The target is a bacterial SnoaL-like domain-containing protein.

Target sequence: MRRKIIEQFVEAINQQNVPQLIEMMAEDFQFIDTYGKSENKEAMKSGWPGYFEWFPDYQIEIEEYLANESCAVLIGRASGSYLGQAEKQWALPAAWKVVAADQQIKIWQVFCDSKKQLDSMK

Starting nanobody, numbered sequentially along the chain: EVQLVESGGGLVQPGRSLTLSCAASGFTVSDKFMGWYRQAPGKQRELVAAIFEEDLSYADSVKGRFTISRDNAKNSIYLQMNSLRPEDTALYYCARFVMGLLFFLSVWGQGTQVTVSS

Predicted structure:
Amino acid sequence: MRRKIIEQFVEAINQQNVPQLIEMMAEDFQFIDTYGKSENKEAMKSGWPGYFEWFPDYQIEIEEYLANESCAVLIGRASGSYLGQAEKQWALPAAWKVVAADQQIKIWQVFCDSKKQLDSMK
Amino acid sequence: EVQLVESGGGLVQPGRSLTLSCAASGFTVSDKFMGWYRQAPGKQRELVAAIFEEDLSYADSVKGRFTISRDNAKNSIYLQMNSLRPEDTALYYCARFVMGLLFFLSVWGQGTQVTVSS
């Protein structure tokens, strides 16, 4: 059940399905970036569309799913191209800590070295 | 409530200078990834300059001519634009980023227009 909900959230990201992402986020949802800074659900209503504007081909590929009673950890890769330009392509390994409850995502925390993504925007 | 207010745009002749300002409220700029973007008519928004802690980043098209800076006491960032060219004509936006794989703009201002024309 929990894994299926998390896989559906990943699918919505890969489809750039902003309405479904927002529906699946709990009211107390937190996005936590690689520096430990958080954004709430209201911020992410503009955050998801803004990100997909910059990386319209953003994709994540999950290679491993690890979980305990309280959370799941996804290990995989992410990729995109700045403004969809082939010469601005980036790809990097990443991990996510995910907390799901009541058919919704409560925490989406990302761990990565974002240098390649940032460098693509120069 | 988080807000960004840009100012300092205008009409200037090629080769002149202009300083853009961005005042932030509702958060502290010193520990955030901040930047300037521009959008010319019919074009996508592009990153111009960014600042995070001690790291500065510039688009290749403005490197050596533009300087981003931060004043923590005024909770503001600035863009000093020297040697302006007609191709710098655009609506300039101040923004705050969220870092990581979801590198996105969480706050936008209204923008400030810069027009470089003789």
């Amino acid at each position: 059940m929990r894994r299926k909900i998390i896989e559906q959230f990943v699918e919505a990201i890969n489809q750039q399905n902003v309405p479904q992402l927002i529906e699946m986020m709990a009211e107390d949802f937190q996005f936590i970036d690689t520096y430990g800074k958080s954004e709430n659900k209201e911020a992410m209503k503009s955050g998801w569309p803004g990100y997909f504007e910059w990386f319209p081909d953003y994709q994540i590929e999950i290679e491993e799913y690890l979980a305990n009673e309280s959370c799941a950890v996804l290990i995989g890769r992410a990729s995109g191209s700045y403004l969809g330009q082939a010469e601005k392509q980036w790809a990097l390994p990443a991990a996510w800590k995910v907390v799901a409850a009541d058919q919704q995502i409560k925490i989406w925390q990302v761990f990565c070295d974002s240098k390649k993504q940032l460098d693509s925007m120069k | 409530e988080v807000q960004l207010v840009e100012s300092g745009g205008g009409l200037v002749q090629p080769g002149r200078s202009l300083t853009l300002s961005c005042a932030a409220s509702g958060f502290t700029v010193s520990d955030k990834f901040m930047g300037w973007y521009r959008q010319a008519p019919g074009k996508q928004r592009e990153l111009v300059a960014a600042i995070f802690e001690e790291d500065l980043s510039y688009a290749d098209s403005v490197k050596g001519r533009f300087t981003i800076s931060r004043d923590n006491a005024k909770n503001s960032i600035y863009l000093q634009m020297n040697s302006l060219r007609p191709e710098d004509t655009a609506l300039y936006y101040c923004a705050r980023f969220v870092m990581g794989l979801l590198f996105f703009l969480s706050v936008w201002g209204q923008g400030t227009q810069v027009t470089v024309s003789s």

All structures and changes in binding described here come from computation, not from measurement.

## Design 1: Leu101Ala and Phe103Ile

Q: In the binder's CDR3 loop, Leu101 sits in a target pocket that includes Tyr58, Trp90, Trp96 and Val110, while Phe103 touches target Tyr51, Trp54, Leu118 and Met121. What happens when both shrink?

A: The design is predicted to bind worse, so the starting nanobody remains the current lead. No reliable bound structure emerges. Lost hydrophobic contact is a plausible cause, though the edits are not separated here.

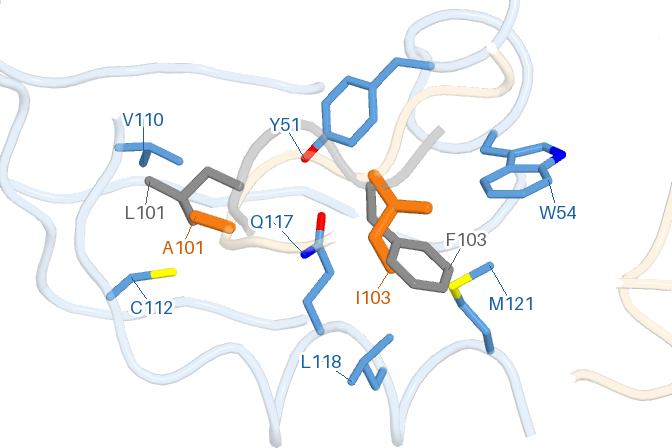
Leu101Ala and Phe103Ile, with old side chains in gray, new ones in orange, and target residues including Tyr51, Trp54 and Val110 in blue. Each close-up shows one of several predicted models, with close polar atoms joined by dashes; the text goes by what most predictions agree on, which may be fewer bonds.

## Design 2: Val98Asn and Phe104Tyr

Q: Binder Val98 rests against target Phe31, Asp33 and Glu39, and binder Phe104 lies over a target helix at Gly47. How do more polar replacements fare at these CDR3 positions?

A: They underperform the current lead in silico. Their placement is uncertain, so the contacts cannot show which edit is responsible.

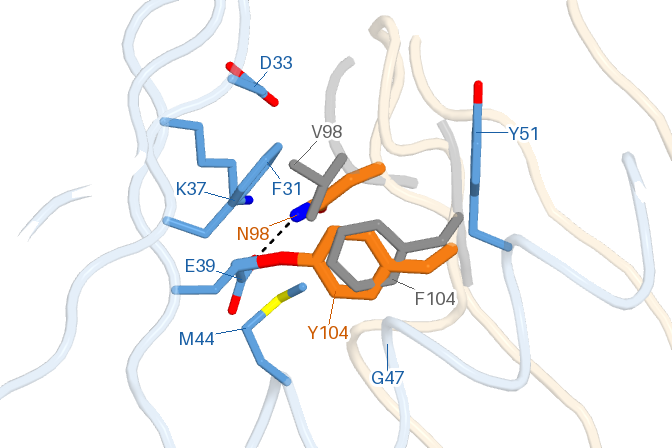
Val98Asn and Phe104Tyr with target Phe31, Asp33, Glu39 and Gly47.

## Design 3: Met99His and Phe103Glu

Q: Met99 in CDR3 touches target Tyr35 and hydrogen-bonds through its backbone to target Asp33. What if it becomes histidine while binder Phe103, beside target Trp54 and Leu118, becomes glutamate?

A: The predicted effect is negative, and the binding geometry is unresolved. Placing a charge among nonpolar side chains is probably costly, although the histidine may contribute.

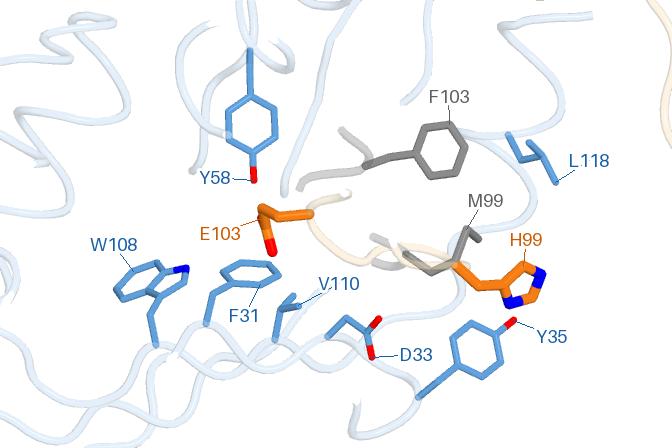
Met99His and Phe103Glu, laid onto the earlier design's pose, with target Asp33, Tyr35 and Leu118.

## Design 4: Phe97Arg and Phe103Ile

Q: Binder Phe97 and Phe103 both contact Trp54 on a target helix. What comes of replacing their rings with arginine and isoleucine?

A: The pair is computed to be unfavorable and gives no dependable structure. Removing both aromatic partners of the tryptophan could explain this.

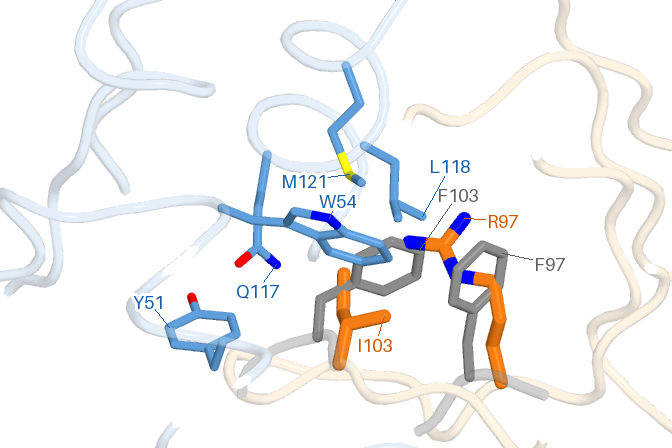
Phe97Arg and Phe103Ile with target Tyr51, Trp54 and Met121.

## Design 5: Phe103Ile

Q: What does Phe103Ile do alone, at the binder position that meets target Tyr51, Trp54, Leu118 and Met121?

A: It is inferior to the current lead by the score. The new contacts are uncertain, but hydrophobicity alone seems insufficient: a short, branched isoleucine probably cannot span the surface that a phenyl ring covers.

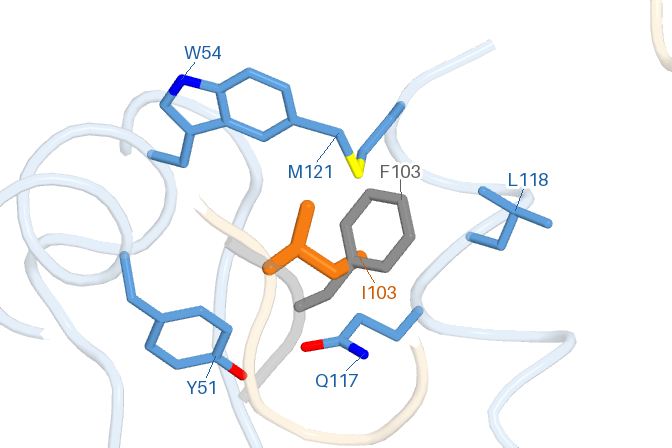
Phe103Ile with target Tyr51, Trp54, Leu118 and Met121.

## Design 6: Leu105Thr

Q: Leu105 is another CDR3 residue leaning on target Trp54. How does a smaller, more polar threonine compare?

A: This design is predicted to bind worse and cannot be placed with confidence. The tryptophan likely prefers leucine's larger nonpolar surface.

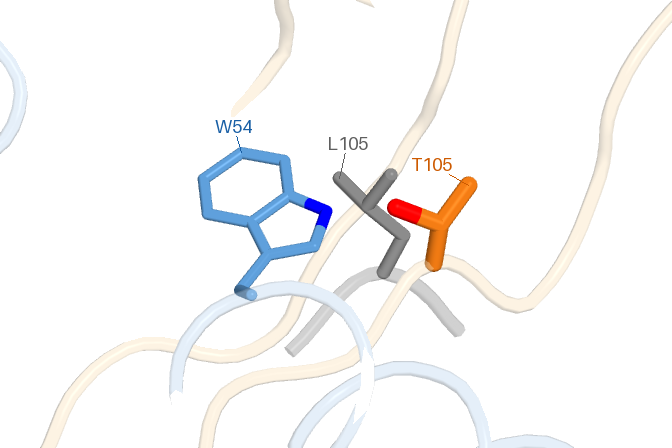
Leu105Thr with target Trp54.

## Design 7: Arg96Lys and Phe97Met

Q: At the start of CDR3, Arg96 forms a salt bridge with target Glu39, and Phe97 touches target Trp54. What follows from swaps that keep the charge of one and the hydrophobicity of the other?

A: The design underperforms in silico, with no trustworthy bound arrangement. Arginine's forked end, phenylalanine's flat ring, or both may matter.

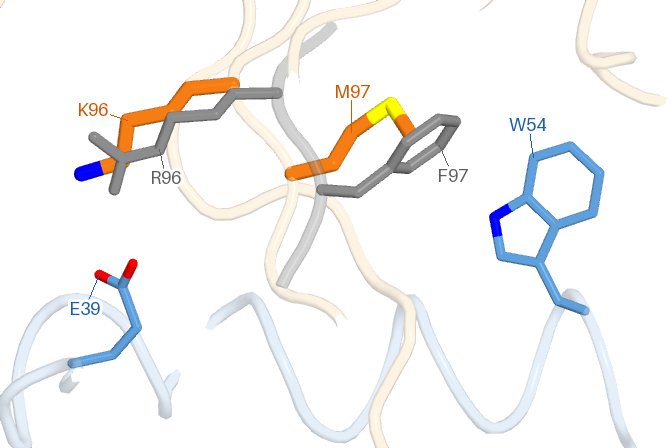
Arg96Lys and Phe97Met with target Glu39 and Trp54.

## Design 8: Phe52Pro and Met99Phe

Q: Phe52 in CDR2 and Met99 in CDR3 both touch Tyr35 on a target loop. What if the first loses an aromatic ring and the second gains one?

A: Predicted binding is about the same, and neither edit is kept. Pro52 makes no lasting contact. Phe99 meets target Tyr35 and Leu118 but lacks the backbone bond to Asp33, while binder Phe33 moves from target Leu118 to Tyr35 and Lys37. These gains and losses may cancel.

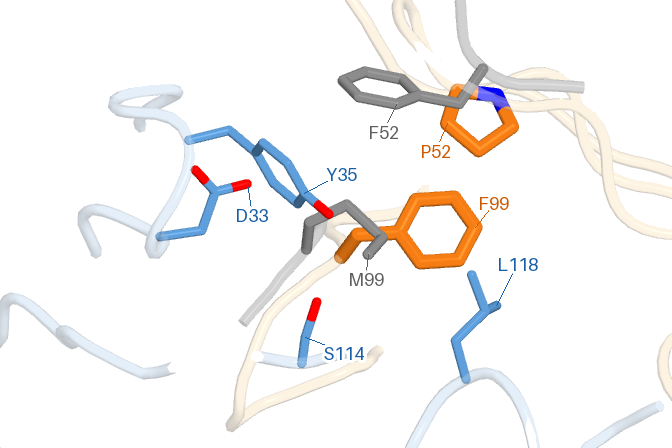
Phe52Pro and Met99Phe with target Asp33, Tyr35 and Leu118.

## Design 9: Gly100Thr

Q: Gly100 in CDR3 makes a backbone hydrogen bond to target Gln117. What does adding a threonine side chain do?

A: The edit is computed to be unfavorable, leaving the complex poorly defined. The loop may need glycine's small size or its unusual backbone freedom.

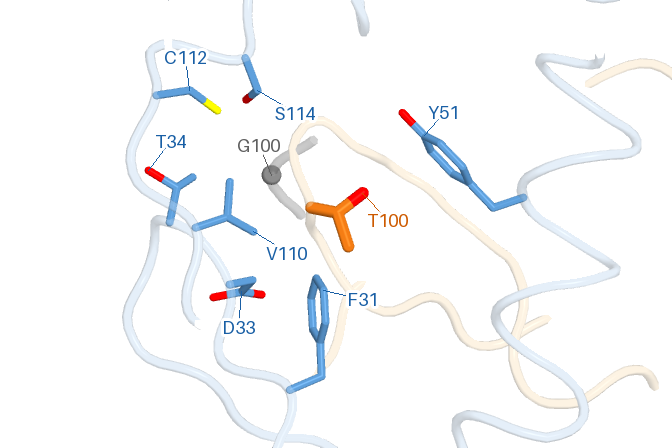
Gly100Thr with target Asp33, Thr34, Cys112 and Ser114.

## Design 10: Lys32Tyr

Q: Lys32 in CDR1 has no consistent contact with the target. How does tyrosine fare in its place?

A: The design is predicted to bind better and becomes the current lead. Tyr32 lies against target Lys37, although binder Phe33 loses its contact with target Leu118, and binder Gly100 its bond to target Gln117. An aromatic ring suits a lysine's long carbon chain and charged tip, which may explain the gain.

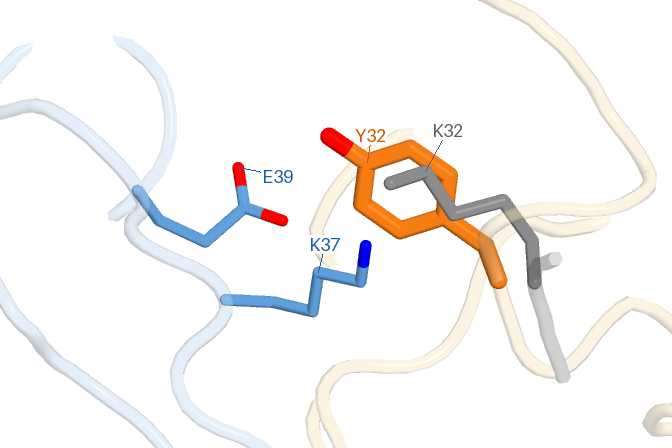
Lys32Tyr with target Lys37 and Glu39.

## Design 11: Gly100Lys

Q: In the current lead, binder Gly100 just brushes target Asp33, Thr34, Val110, Cys112 and Ser114. What happens with a long, positively charged lysine here?

A: The predicted effect is strongly negative, and no credible binding mode appears. As with threonine, crowding or backbone strain is the likely problem, and the nearby aspartate apparently does not compensate.

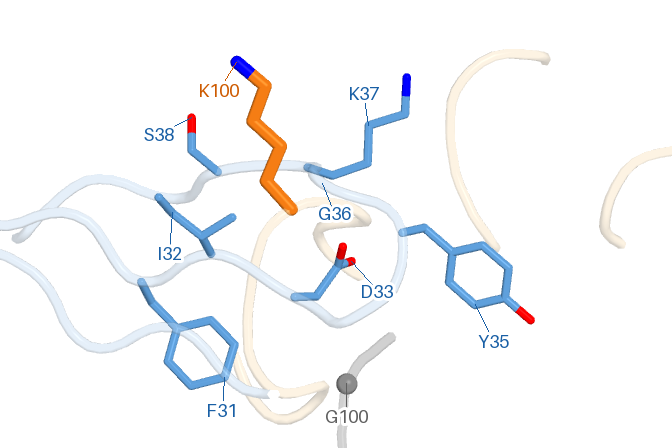
Gly100Lys, laid onto the earlier design's pose, with target Phe31, Asp33, Tyr35 and Lys37.

## Design 12: Tyr32Arg and Leu105Asp

Q: Binder Tyr32 contacts target Lys37, and binder Leu105 contacts target Trp54. What if both binder positions become charged?

A: The result is far inferior by the score, and its contacts are unresolved. Arginine may repel the lysine, and aspartate offers the tryptophan little nonpolar surface. Either could drive the loss.

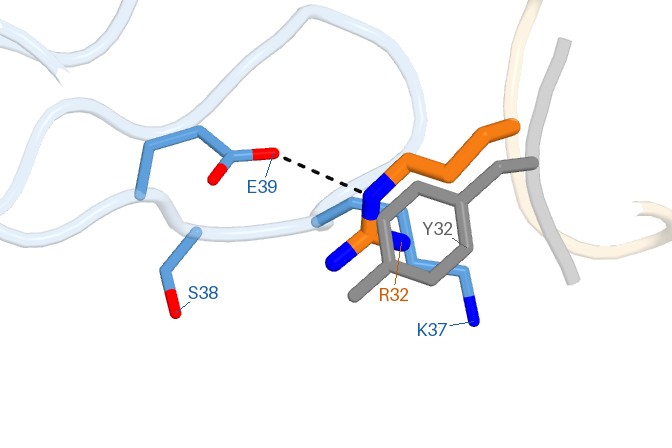
Tyr32Arg with target Lys37, Ser38 and Glu39.

## Design 13: Ser57Trp and Val98Ser

Q: Ser57 in CDR2 only grazes target Leu118 and Lys122, while binder Val98 sits against target Phe31, Asp33 and Glu39. What comes of enlarging the first and making the second small and polar?

A: This design outperforms the current lead in silico, and both edits carry forward. Trp57 covers target Leu118, Met121 and Lys122 and hydrogen-bonds to the Leu118 backbone. Ser98 stays against target Asp33 and adds a hydrogen bond to Glu39. A broad ring on a largely nonpolar patch and a hydroxyl beside an acid are both plausible gains, so neither gets sole credit.

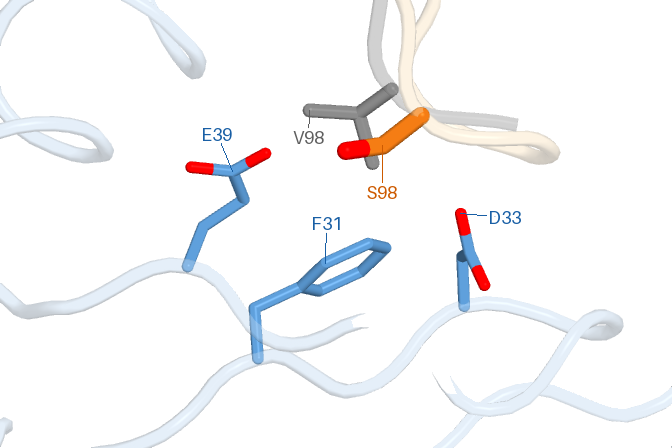
Val98Ser with target Phe31, Asp33 and Glu39.

## Design 14: Leu102Val

Q: In the current lead's model, CDR3 residue Leu102 touches target Gln117, Leu118 and Met121. Does shortening it to valine matter?

A: The predicted effect is roughly neutral, and leucine stays. Val102 contacts target Trp54 and Gln117, while binder Phe104 shifts from target Glu39, Ala43 and Gly47 to Gly50 and Trp54. The loop seems able to repack around the smaller residue.

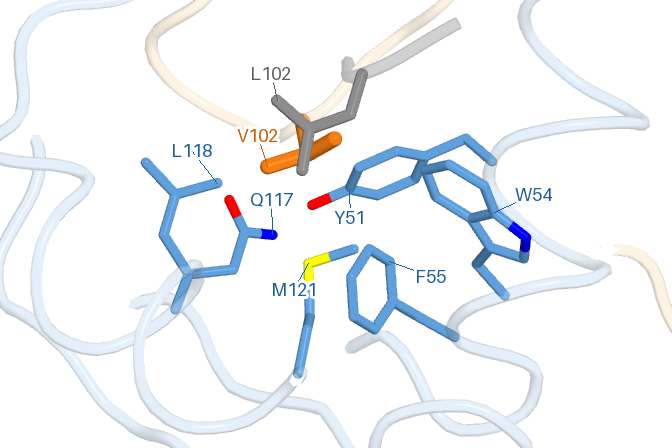
Leu102Val with target Trp54, Gln117, Leu118 and Met121.

## Design 15: Met99Ser

Q: Binder Met99 still touches target Tyr35 and bonds through its backbone to target Asp33. How does serine compare?

A: The two are about level by the score, so methionine is retained. Ser99 preserves both interactions, and binder Phe33 also reaches target Tyr35. A long side chain appears unnecessary here.

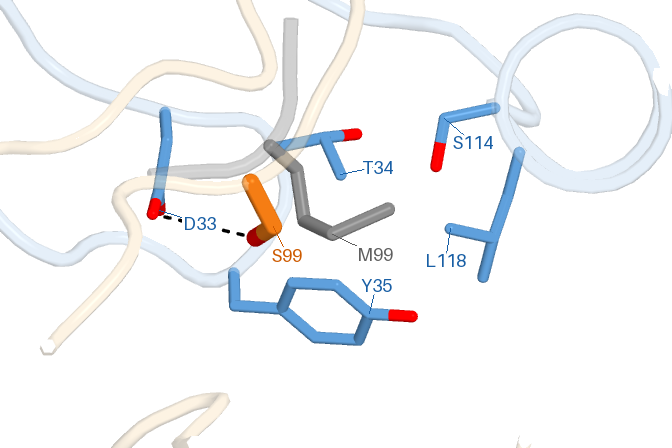
Met99Ser with target Asp33, Thr34 and Tyr35.

## Design 16: Ser98His

Q: Binder Ser98 contacts target Asp33 and hydrogen-bonds to target Glu39. What does a histidine ring do on this stretch of the target's sheet?

A: The edit is computed to be favorable and joins the current lead. His98 hydrogen-bonds to both acids and also touches target Phe31 and Lys37. It probably combines the packing that valine offered with the polar bonding of serine.

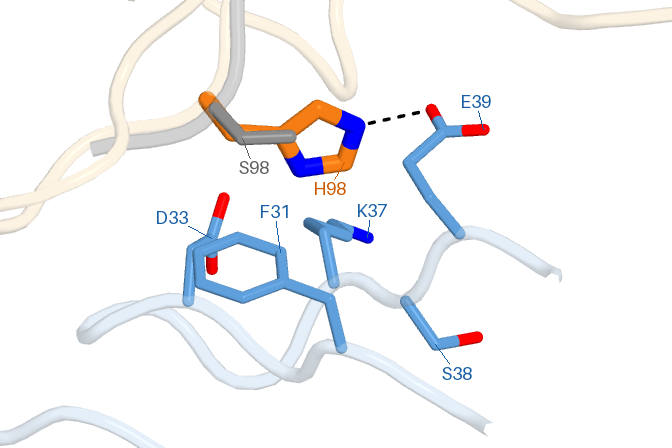
Ser98His with target Phe31, Asp33, Lys37 and Glu39.

## Design 17: Gly100Thr in a new setting

Q: The backbone of binder Gly100 now hydrogen-bonds to target Ser114. How does threonine fare with Tyr32, Trp57 and His98 present in the binder?

A: It is predicted to bind worse. Thr100 touches target Thr34 and Cys112, but the bond to Ser114 is gone. Together with the other edits at this position, this suggests that an added side chain disturbs how the loop sits.

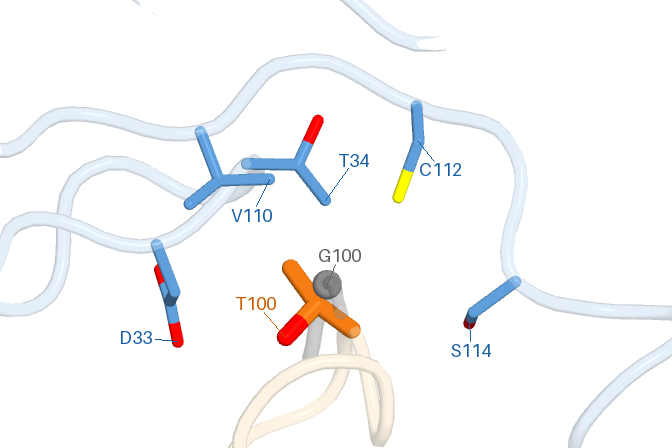
Gly100Thr with target Thr34, Cys112 and Ser114.

## Design 18: Tyr32Asp and Phe97Tyr

Q: Binder Tyr32 rests on target Lys37, and binder Phe97 on target Trp54. What if the first becomes acidic and the second gains a hydroxyl?

A: The design underperforms by a wide margin in silico. Asp32 hardly reaches the lysine and forms no salt bridge, while Tyr97 stays on the tryptophan. The backbone bond of binder Gly100 also switches from target Ser114 to Gln117. Losing the ring at position 32 is a likely cause, but a cost from Phe97Tyr cannot be excluded.

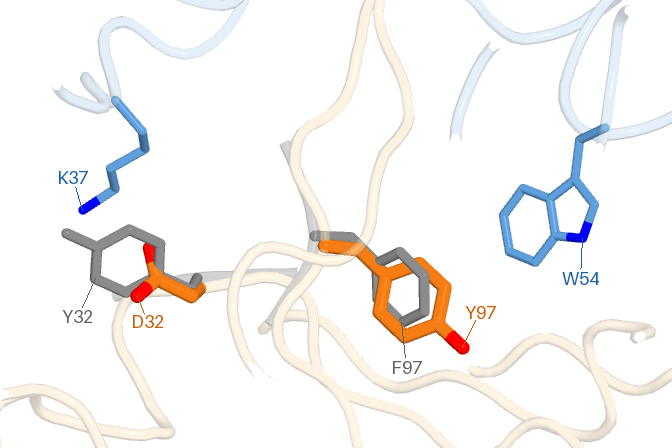
Tyr32Asp and Phe97Tyr with target Lys37 and Trp54.

## Design 19: Phe97Arg and Leu101Tyr

Q: Binder Phe97 contacts target Trp54, and binder Leu101 occupies the pocket around target Tyr58, Ala78, Trp96 and Val110. What do arginine and tyrosine do in their places?

A: They are computed to be highly unfavorable, and the current lead stands. With no reliable structure, the cause is tentative: tyrosine may be too large or polar for the pocket, and arginine may be a poor substitute for the phenyl ring.

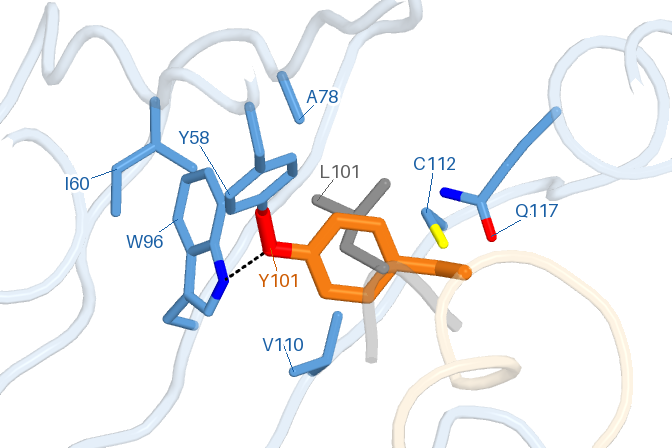
Leu101Tyr with target Tyr58, Ala78, Trp96 and Val110.

## What this target wants

The best design overall is design 16, which carries Lys32Tyr, Ser57Trp and Val98His and is predicted to bind far better than the starting nanobody.

Final sequence: EVQLVESGGGLVQPGRSLTLSCAASGFTVSDYFMGWYRQAPGKQRELVAAIFEEDLWYADSVKGRFTISRDNAKNSIYLQMNSLRPEDTALYYCARFHMGLLFFLSVWGQGTQVTVSS

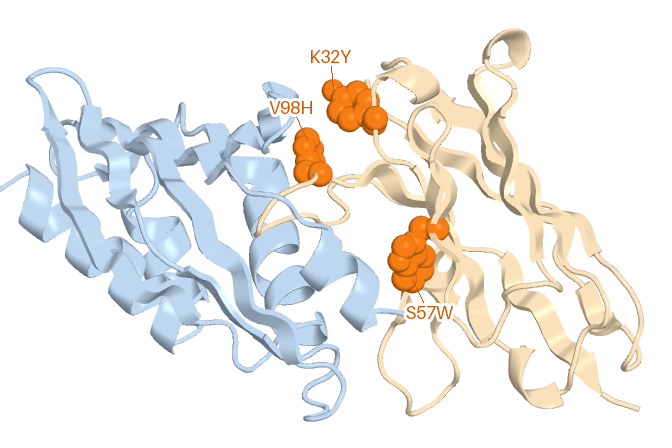
The whole final complex, with the target in pale blue, the binder in pale orange, and side chains that differ from the start as orange spheres.

In this confidently modelled interface, CDR3 makes most of the contacts, and the predictions favor keeping its hydrophobic residues. Binder Leu101 fills the pocket, Leu102 meets target Phe31, Met44, Trp48 and Tyr51, and binder Phe97 and Phe104 contact target Trp54. Single edits support phenylalanine over isoleucine at binder position 103, leucine over threonine at 105, and glycine at 100. Positions 99 and 102 are more forgiving, accepting serine and valine respectively.

Around that core, the predictions favor binder His98 bonding to target Asp33 and Glu39, with binder Arg96 keeping its salt bridge to the latter. They also favor a tyrosine at binder position 32 against target Lys37. Binder Trp57 over target Leu118, Met121 and Lys122 looks useful, though it is never tested alone.

The predictions argue against adding a side chain at binder position 100. On the less direct evidence of paired edits, they also discourage resizing Leu101 or putting charged residues at binder positions 32, 97, 103 and 105.